# Designing a nanobody against a META domain-containing protein

Target, a META domain-containing protein from Cytophagales: MLQPIGCKANSTFEGTWKLNAYQNLSDGTLQPDPDPDGHGVVLSFAEDGKSVSFKGHTVANAVSGSFIKDGSCNLANSVFGGTKVGEPTQWSNKVWSAMNSVVSYGQNEESLFIYFNDRTEVMIFSKVK

Starting nanobody, numbered sequentially along the chain: EVQLVESGGGLVQAGGSLRLSCAASGFTSTIQVMTWYRQAPGKEREWVAAIFIDGNTFYADSVKGRFTISRDNSKNTVYLQMNSLKPEDTAVYYCNVLSVSARSGVREYWGQGTQVTVSS

This is the structural model for those sequences.
């Protein structure tokens, strides 16, 4: 079921989400997962009030972090870290800078969009079940 | 079978309007974003507008204020309302879909295109 533009009262990060692609919103360039059947980037989120915590993995690393929901689907105070094995691709490596520059999000039941780098780019996730 | 069918192209005078449609069928996976691109003769294909499944929309600077992308939630159909058309908008317009499934991962699909010609 599709949702209207903007933040809905029932919006939530809860669950496990796999990163499918980045998209540059100034020129439309899409960067999909080069190995979509592989290990990928997978994050499990838990919410407690405005606090969002998460844990999971990139292609090569175990990761965790947090941020604060700051009204109207804005995000603040991002923290992202993990183990320090080199990522095998530029695609997998980009998530480290992306998660440290998140600014807002949008979603429906099956997809999560996390906007970053002054909302000029977006991470596109699908729900894992 | 996955299919993307564009329609609504044609010949129109400058200042006029057209409404493009892209009907998506055969998807067993989640359609996460639907996008219009265009390609003029002798030029590279360029991004025009995108609509994300969460309802957010984005536009290239050259079309902001003139074009509106929208989606019919019940039909897996995306529309591009093109107003105040200019000769520079003349191009083949392509529909693009990004979908995701656990089986096939991330997939990108393209329609065959529909011609828009804006006469001066």
């Amino acid at each position: 079921m599709l949702q209207p533009i903007g933040c809905k009262a029932n919006s939530t990060f809860e669950g496990t989400w796999k990163l499918n692609a980045y998209q540059n919103l100034s020129d439309g360039t899409l960067q999909p997962d080069p190995d979509p059947d592989g290990h990928g980037v997978v994050l499990s989120f838990a919410e407690d009030g405005k606090s969002v915590s998460f844990k999971g993995h990139t292609v090569a690393n175990a990761v965790s972090g947090s941020f604060i929901k700051d009204g109207s689907c804005n995000l603040a105070n991002s923290v992202f870290g993990g183990t320090k094995v080199g990522e095998p691709t530029q695609w997998s490596n980009k998530v480290w800078s992306a998660m440290n520059s998140v600014v807002s999000y949008g979603q429906n039941e099956e997809s999560l969009f996390i906007y970053f780098n002054d909302r000029t780019e977006v991470m596109i996730f699908s729900k894992v079940k | 079978e996955v299919q993307l069918v564009e329609s609504g192209g044609g010949l129109v005078q400058a200042g006029g309007s057209l409404r493009l449609s892209c009907a998506a069928s055969g998807f067993t996976s989640t359609i996460q974003v639907m996008t219009w691109y265009r390609q003029a003769p002798g030029k590279e294909r360029e991004w025009v507008a995108a609509i994300f499944i969460d309802g957010n929309t984005f536009y290239a600077d050259s079309v902001k204020g003139r074009f509106t992308i929208s989606r019919d939630n019940s039909k897996n159909t995306v529309y591009l309302q093109m107003n105040s058309l200019k000769p520079e908008d003349t191009a083949v317009y392509y529909c693009n879909v990004l979908s995701v499934s656990a089986r096939s991962g991330v997939r990108e699909y393209w329609g065959q295109g529909t011609q828009v010609t804006v006469s001066s």

All structures and binding outcomes here are computed predictions rather than measurements.

## The CDR3 and CDR2 loops

How is G105S+V106W expected to bind, with the starting nanobody as the reference? Binding is likely impaired. Neither sequence settles into a reliable pose, so no contact explains why these larger CDR3 side chains fare worse.

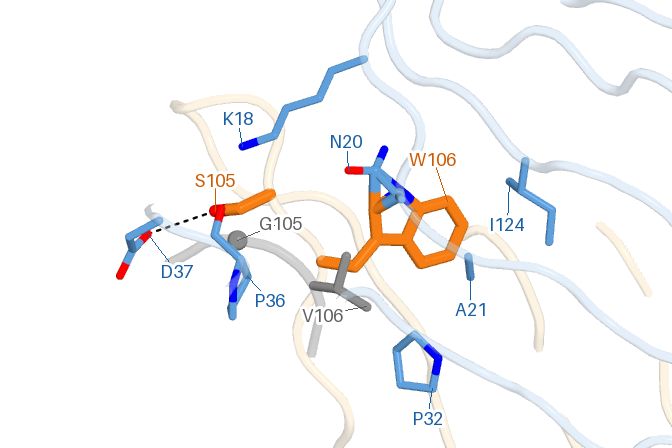
G105S+V106W near target N20, A21 and P32, with old side chains gray, new ones orange and target residues blue. Each close-up shows one of several predicted models, with close polar atoms joined by dashes; the description keeps to bonds found in a majority of the models.

What does I53S+T57F do to complex formation? It is predicted to be strongly favoured, and this design becomes the reference. A defined pose appears: in CDR2, S53 hydrogen-bonds to target N108 and S111, while F57 rests against target Q3. Either mutation could be responsible.

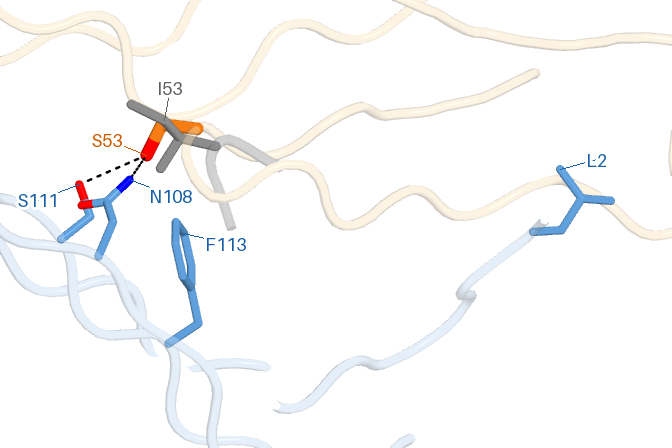
I53S beside target N108, S111 and F113.

Does binding rise after N56S+F57T? No, predicted binding falls sharply. In the reference, binder N56 hydrogen-bonds to the backbone of target G6, and F57 meets target Q3. With both side chains smaller, the nanobody has no dependable placement.

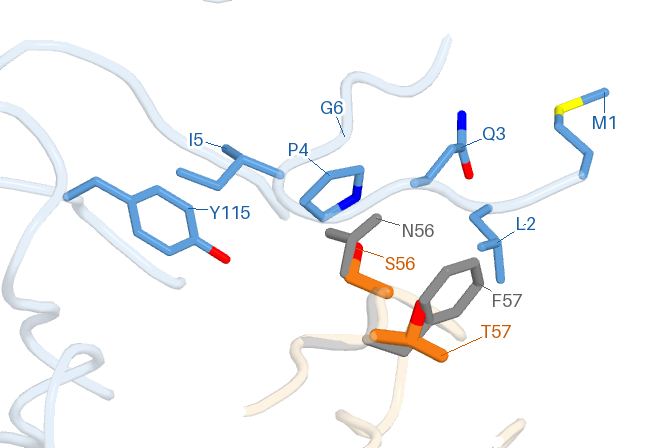
N56S+F57T laid onto the reference pose, near target Q3, I5 and G6.

## CDR1 and its neighbouring loops

What binding is expected from Q32Y+F57D? It is likely much weaker than the reference. In CDR1, Q32 hydrogen-bonds to target N20, S111 and the F125 backbone, and lies against target I124. The pose becomes uncertain, perhaps because tyrosine fits this network poorly or aspartate cannot replace a nonpolar ring.

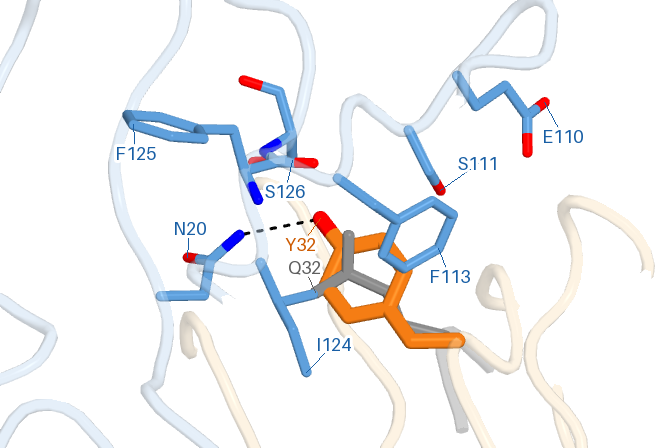
Q32Y among target N20, S111, I124 and F125.

How does T35F+F52W affect complex formation? It is predicted to be strongly disfavoured. Binder T35 only grazes target Q23, while binder F52 sits against target F113 and V122. Enlarging both leaves no clear pose, which suggests limited room at one or both sites.

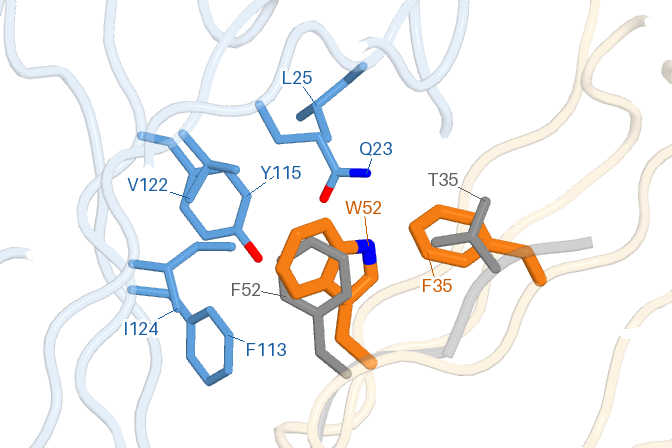
T35F+F52W near target Q23, F113 and V122.

Does T30H+F58L+V100I raise binding? No, computed binding drops steeply. The reference uses T30 to hydrogen-bond to target E110, F58 to cover target L25 and Y115, and V100 to meet target N20 and S126. All three loops change and the pose is unresolved, so no single cause stands out.

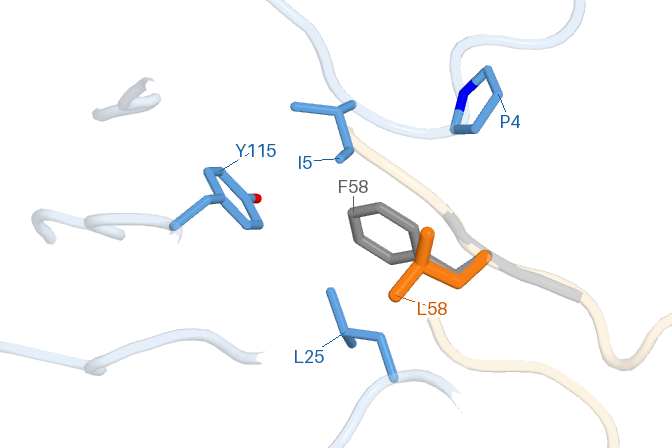
F58L laid onto the reference pose, beside target L25 and Y115.

How should Q32N+S53I+N56S compare with the reference? Binding is likely to be greatly impaired. All three original side chains make hydrogen bonds to the target. The mutations shorten two and remove the hydroxyl of the third, and no convincing pose remains to show which change matters.

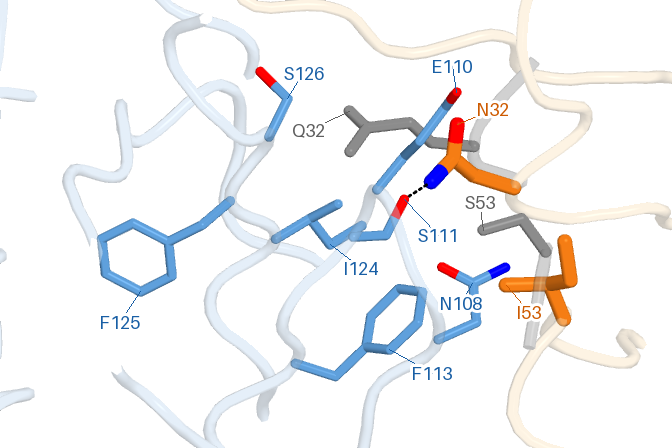
Q32N+S53I near target N108, S111 and F125.

## The CDR3 and CDR2 contact surfaces

What is the effect of N96Y+V100Y on the complex? Its formation is predicted to be heavily disfavoured. Binder Y96 presses on target L30, which N96 only brushes, and Y100 keeps valine's contacts with target N20 and S126. Binder Q32 gains a hydrogen bond to target S126, while binder E108 loses target L30. These modest shifts do not explain so large a setback.

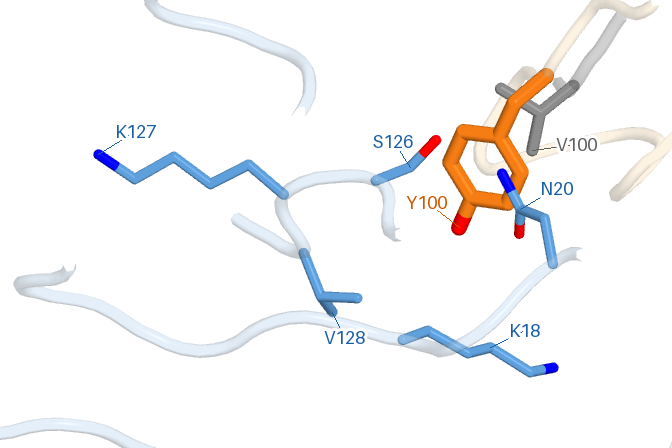
V100Y beside target N20 and S126.

Is binding higher with S53W+F57I? No, it is predicted to be far lower. Tryptophan replaces the small serine that bonds to target N108 and S111, and isoleucine replaces the ring against target Q3. The indole may be too bulky, though there is no trustworthy pose to confirm this.

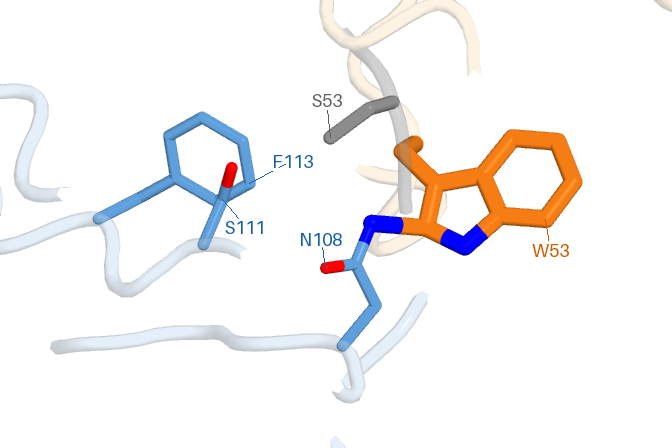
S53W beside target N108, S111 and F113.

What is the outlook for F57L+F58N? Binding is likely much poorer than the reference. Binder L57 makes no lasting contact where phenylalanine reaches target Q3, and N58 keeps target L25 but loses target Y115. A small polar amide plausibly covers this hydrophobic patch less well than a ring.

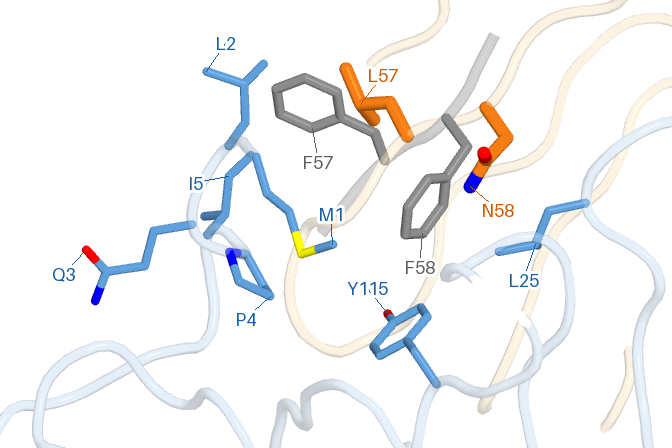
F57L+F58N near target Q3, L25 and Y115.

How does complex formation respond to A102E+V106L? It is predicted to be strongly favoured, and both CDR3 mutations join the reference. Binder A102 has no stable partner, whereas E102 just reaches target K129, possibly adding charge attraction. Binder L106 meets target N20, as valine does.

Elsewhere, binder Q32, N56 and F58 gain packing against target F113, Y115 and R119, respectively. Binder Q32 and V100 lose their links to target N20, and binder L98 leaves target I124. The benefit may therefore come from a resettling of the whole interface.

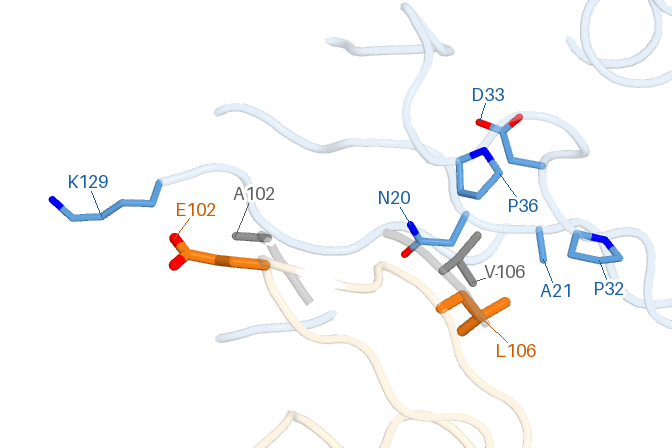
A102E+V106L near target N20, A21 and K129.

## The target strands around F113 and Y115

Does binding increase with Q32D+F57I? No, it falls in the prediction. Binder D32 keeps target S111 and F113 and adds a hydrogen bond to target N108, but loses glutamine's contacts with target I124 and the F125 backbone. Binder I57 gives up the ring's contact, now with target I5. Gains in CDR3 accompany losses at binder T30 and S53, so aspartate's shorter reach may be only part of the cost.

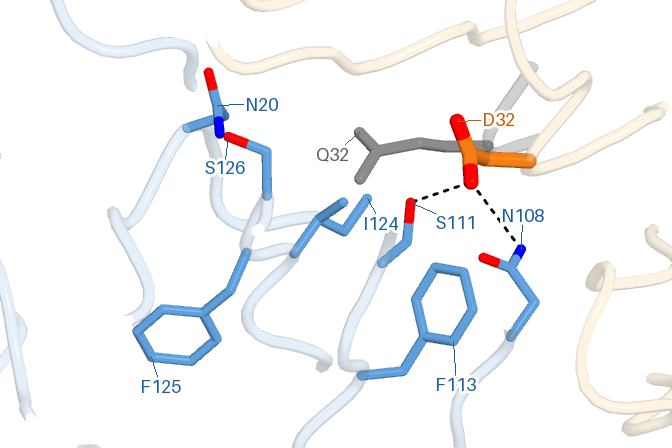
Q32D among target N108, S111, F113 and I124.

How is Q32I+N56T expected to fare? Binding is likely severely impaired. Isoleucine cannot make glutamine's side-chain hydrogen bonds, and threonine replaces the asparagine that now bonds to target Y115. The nanobody cannot be placed reliably, perhaps because these polar links are disturbed.

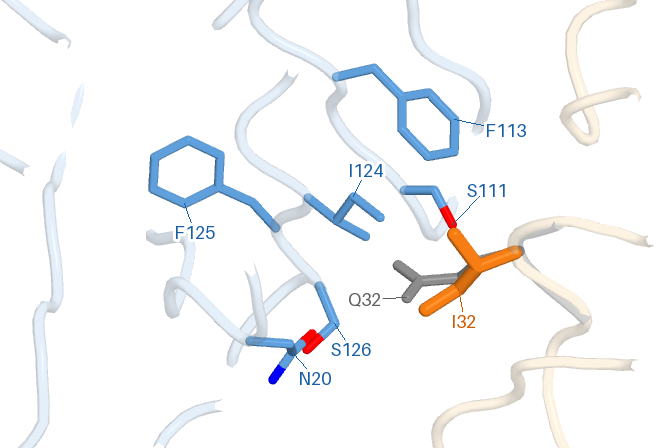
Q32I laid onto the reference pose, near target S111, F113 and F125.

What happens to the complex with F58L+L98I+V100E? Its formation is predicted to be strongly disfavoured. In the reference, F58 spans target L25, Y115 and R119, while binder L98 and V100 meet target L30 and S126, respectively. Both designs containing F58L lack a clear pose, which hints that the ring matters, although neither isolates it.

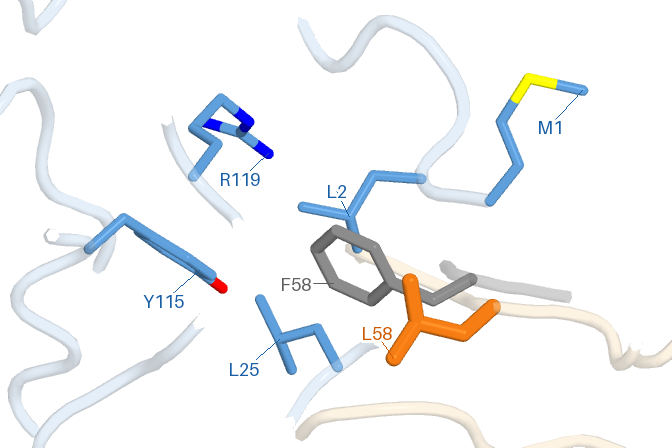
F58L beside target L25, Y115 and R119.

Does binding rise after V33I+F52I+S53I? Yes, predicted binding rises, and this design becomes the reference. Binder I33 packs against target I124, which valine only skims. Binder I52 keeps target F113 but releases L25 and V122, and binder I53 trades hydrogen bonds to target N108 for packing against it, still touching F113.

In CDR3, L106 also spreads onto target A21 and L30, although binder Q32 loses its bond to the target F125 backbone. Nonpolar fit seems to compensate for the missing hydrogen bonds. Position 53 is back to its starting isoleucine, so serine is not essential there.

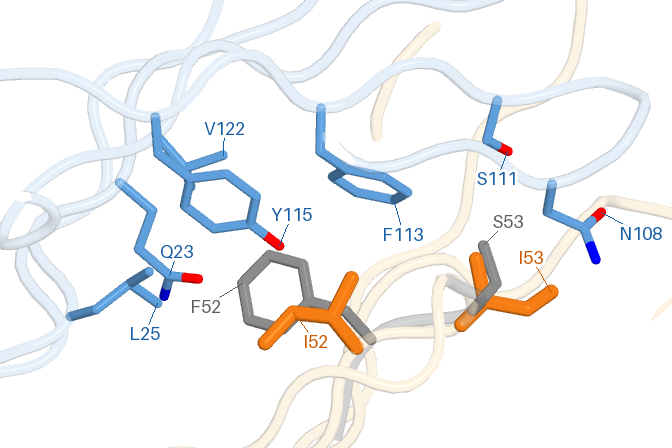
F52I+S53I near target N108, F113 and V122.

Where does N56S+F57I stand against the reference? Binding is likely comparable, and the mutations are not carried forward. Binder S56 preserves asparagine's hydrogen bonds to target Y115 and R119. Binder I57 loses target I5 and only brushes Q3, suggesting that the ring is dispensable in this setting.

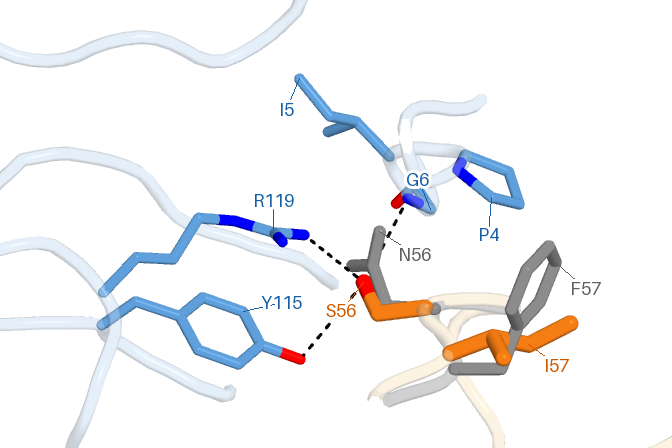
N56S+F57I near target I5, Y115 and R119.

How does D54T+L106V influence complex formation? It is predicted to be greatly disfavoured. Binder D54 lies against target G106, Q107 and F113 and hydrogen-bonds to target Y115. Binder L106 covers target N20, A21, L30 and I124. No firm pose survives, which could reflect the missing carboxylate, valine's shorter reach or both.

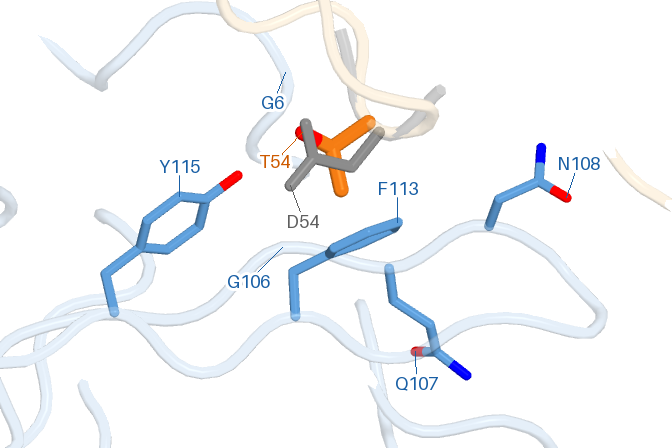
D54T laid onto the reference pose, near target G106, Q107 and Y115.

Does D54R+F58E+V100S strengthen binding? No, modelled binding falls a long way. The mutations reverse the charge beside target Y115, put an acid where a ring covers target L25, and shrink the side chain against target N20. Any of these could account for the unresolved pose.

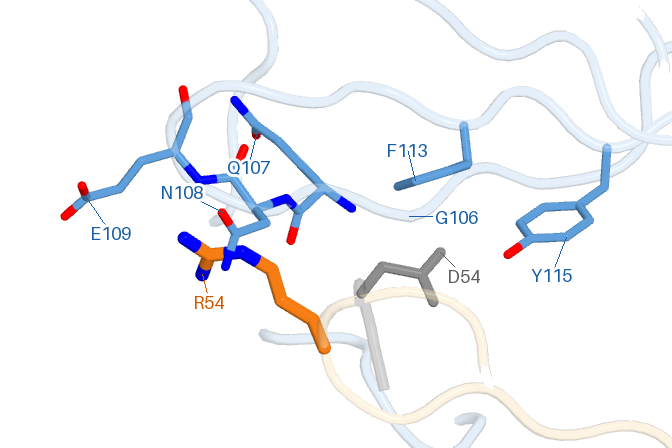
D54R beside target Q107, F113 and Y115.

## The whole interface

The best design carries V33I+F52I+T57F+A102E+V106L and is predicted to bind far better than the start, with a confidently modelled interface.

Its sequence is: EVQLVESGGGLVQAGGSLRLSCAASGFTSTIQIMTWYRQAPGKEREWVAAIIIDGNFFYADSVKGRFTISRDNSKNTVYLQMNSLKPEDTAVYYCNVLSVSERSGLREYWGQGTQVTVSS

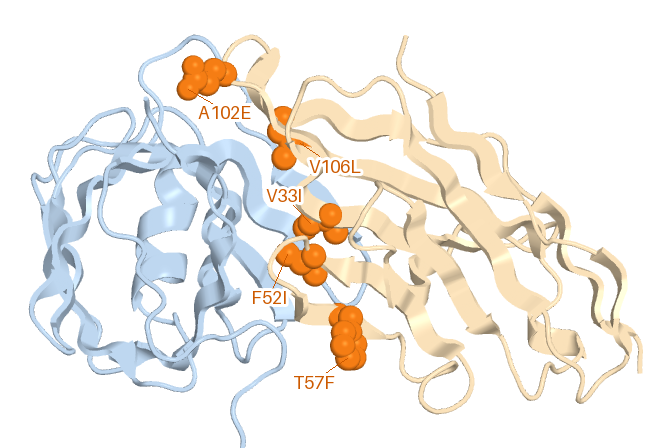
The final complex, with the target pale blue, the binder pale orange and side chains that differ from the start as orange spheres.

The predictions favour a binder that combines nonpolar packing with well-placed hydrogen bonds on the target's strands. Isoleucines at binder positions 33, 52 and 53 together cover target I124, F113 and N108. Beside them, the long amide of Q32 bonds to target S111, and the carboxylate of D54 bonds to target Y115. Binder position 56 suits a small polar residue, asparagine or serine, while position 58 appears to want an aromatic ring over target L25, Y115 and R119.

In CDR3, leucine at 106, introduced together with E102, is favoured over valine and shares target L30 with binder L98 and E108. Framework residues Y37 and W47, never mutated here, contact the target stretch from L25 to G28.

The predictions argue against replacing binder Q32, D54 or F58, and against introducing larger aromatics at 35, 52, 53, 96 or 100. Because every design changes several residues, these preferences are inferences from combinations.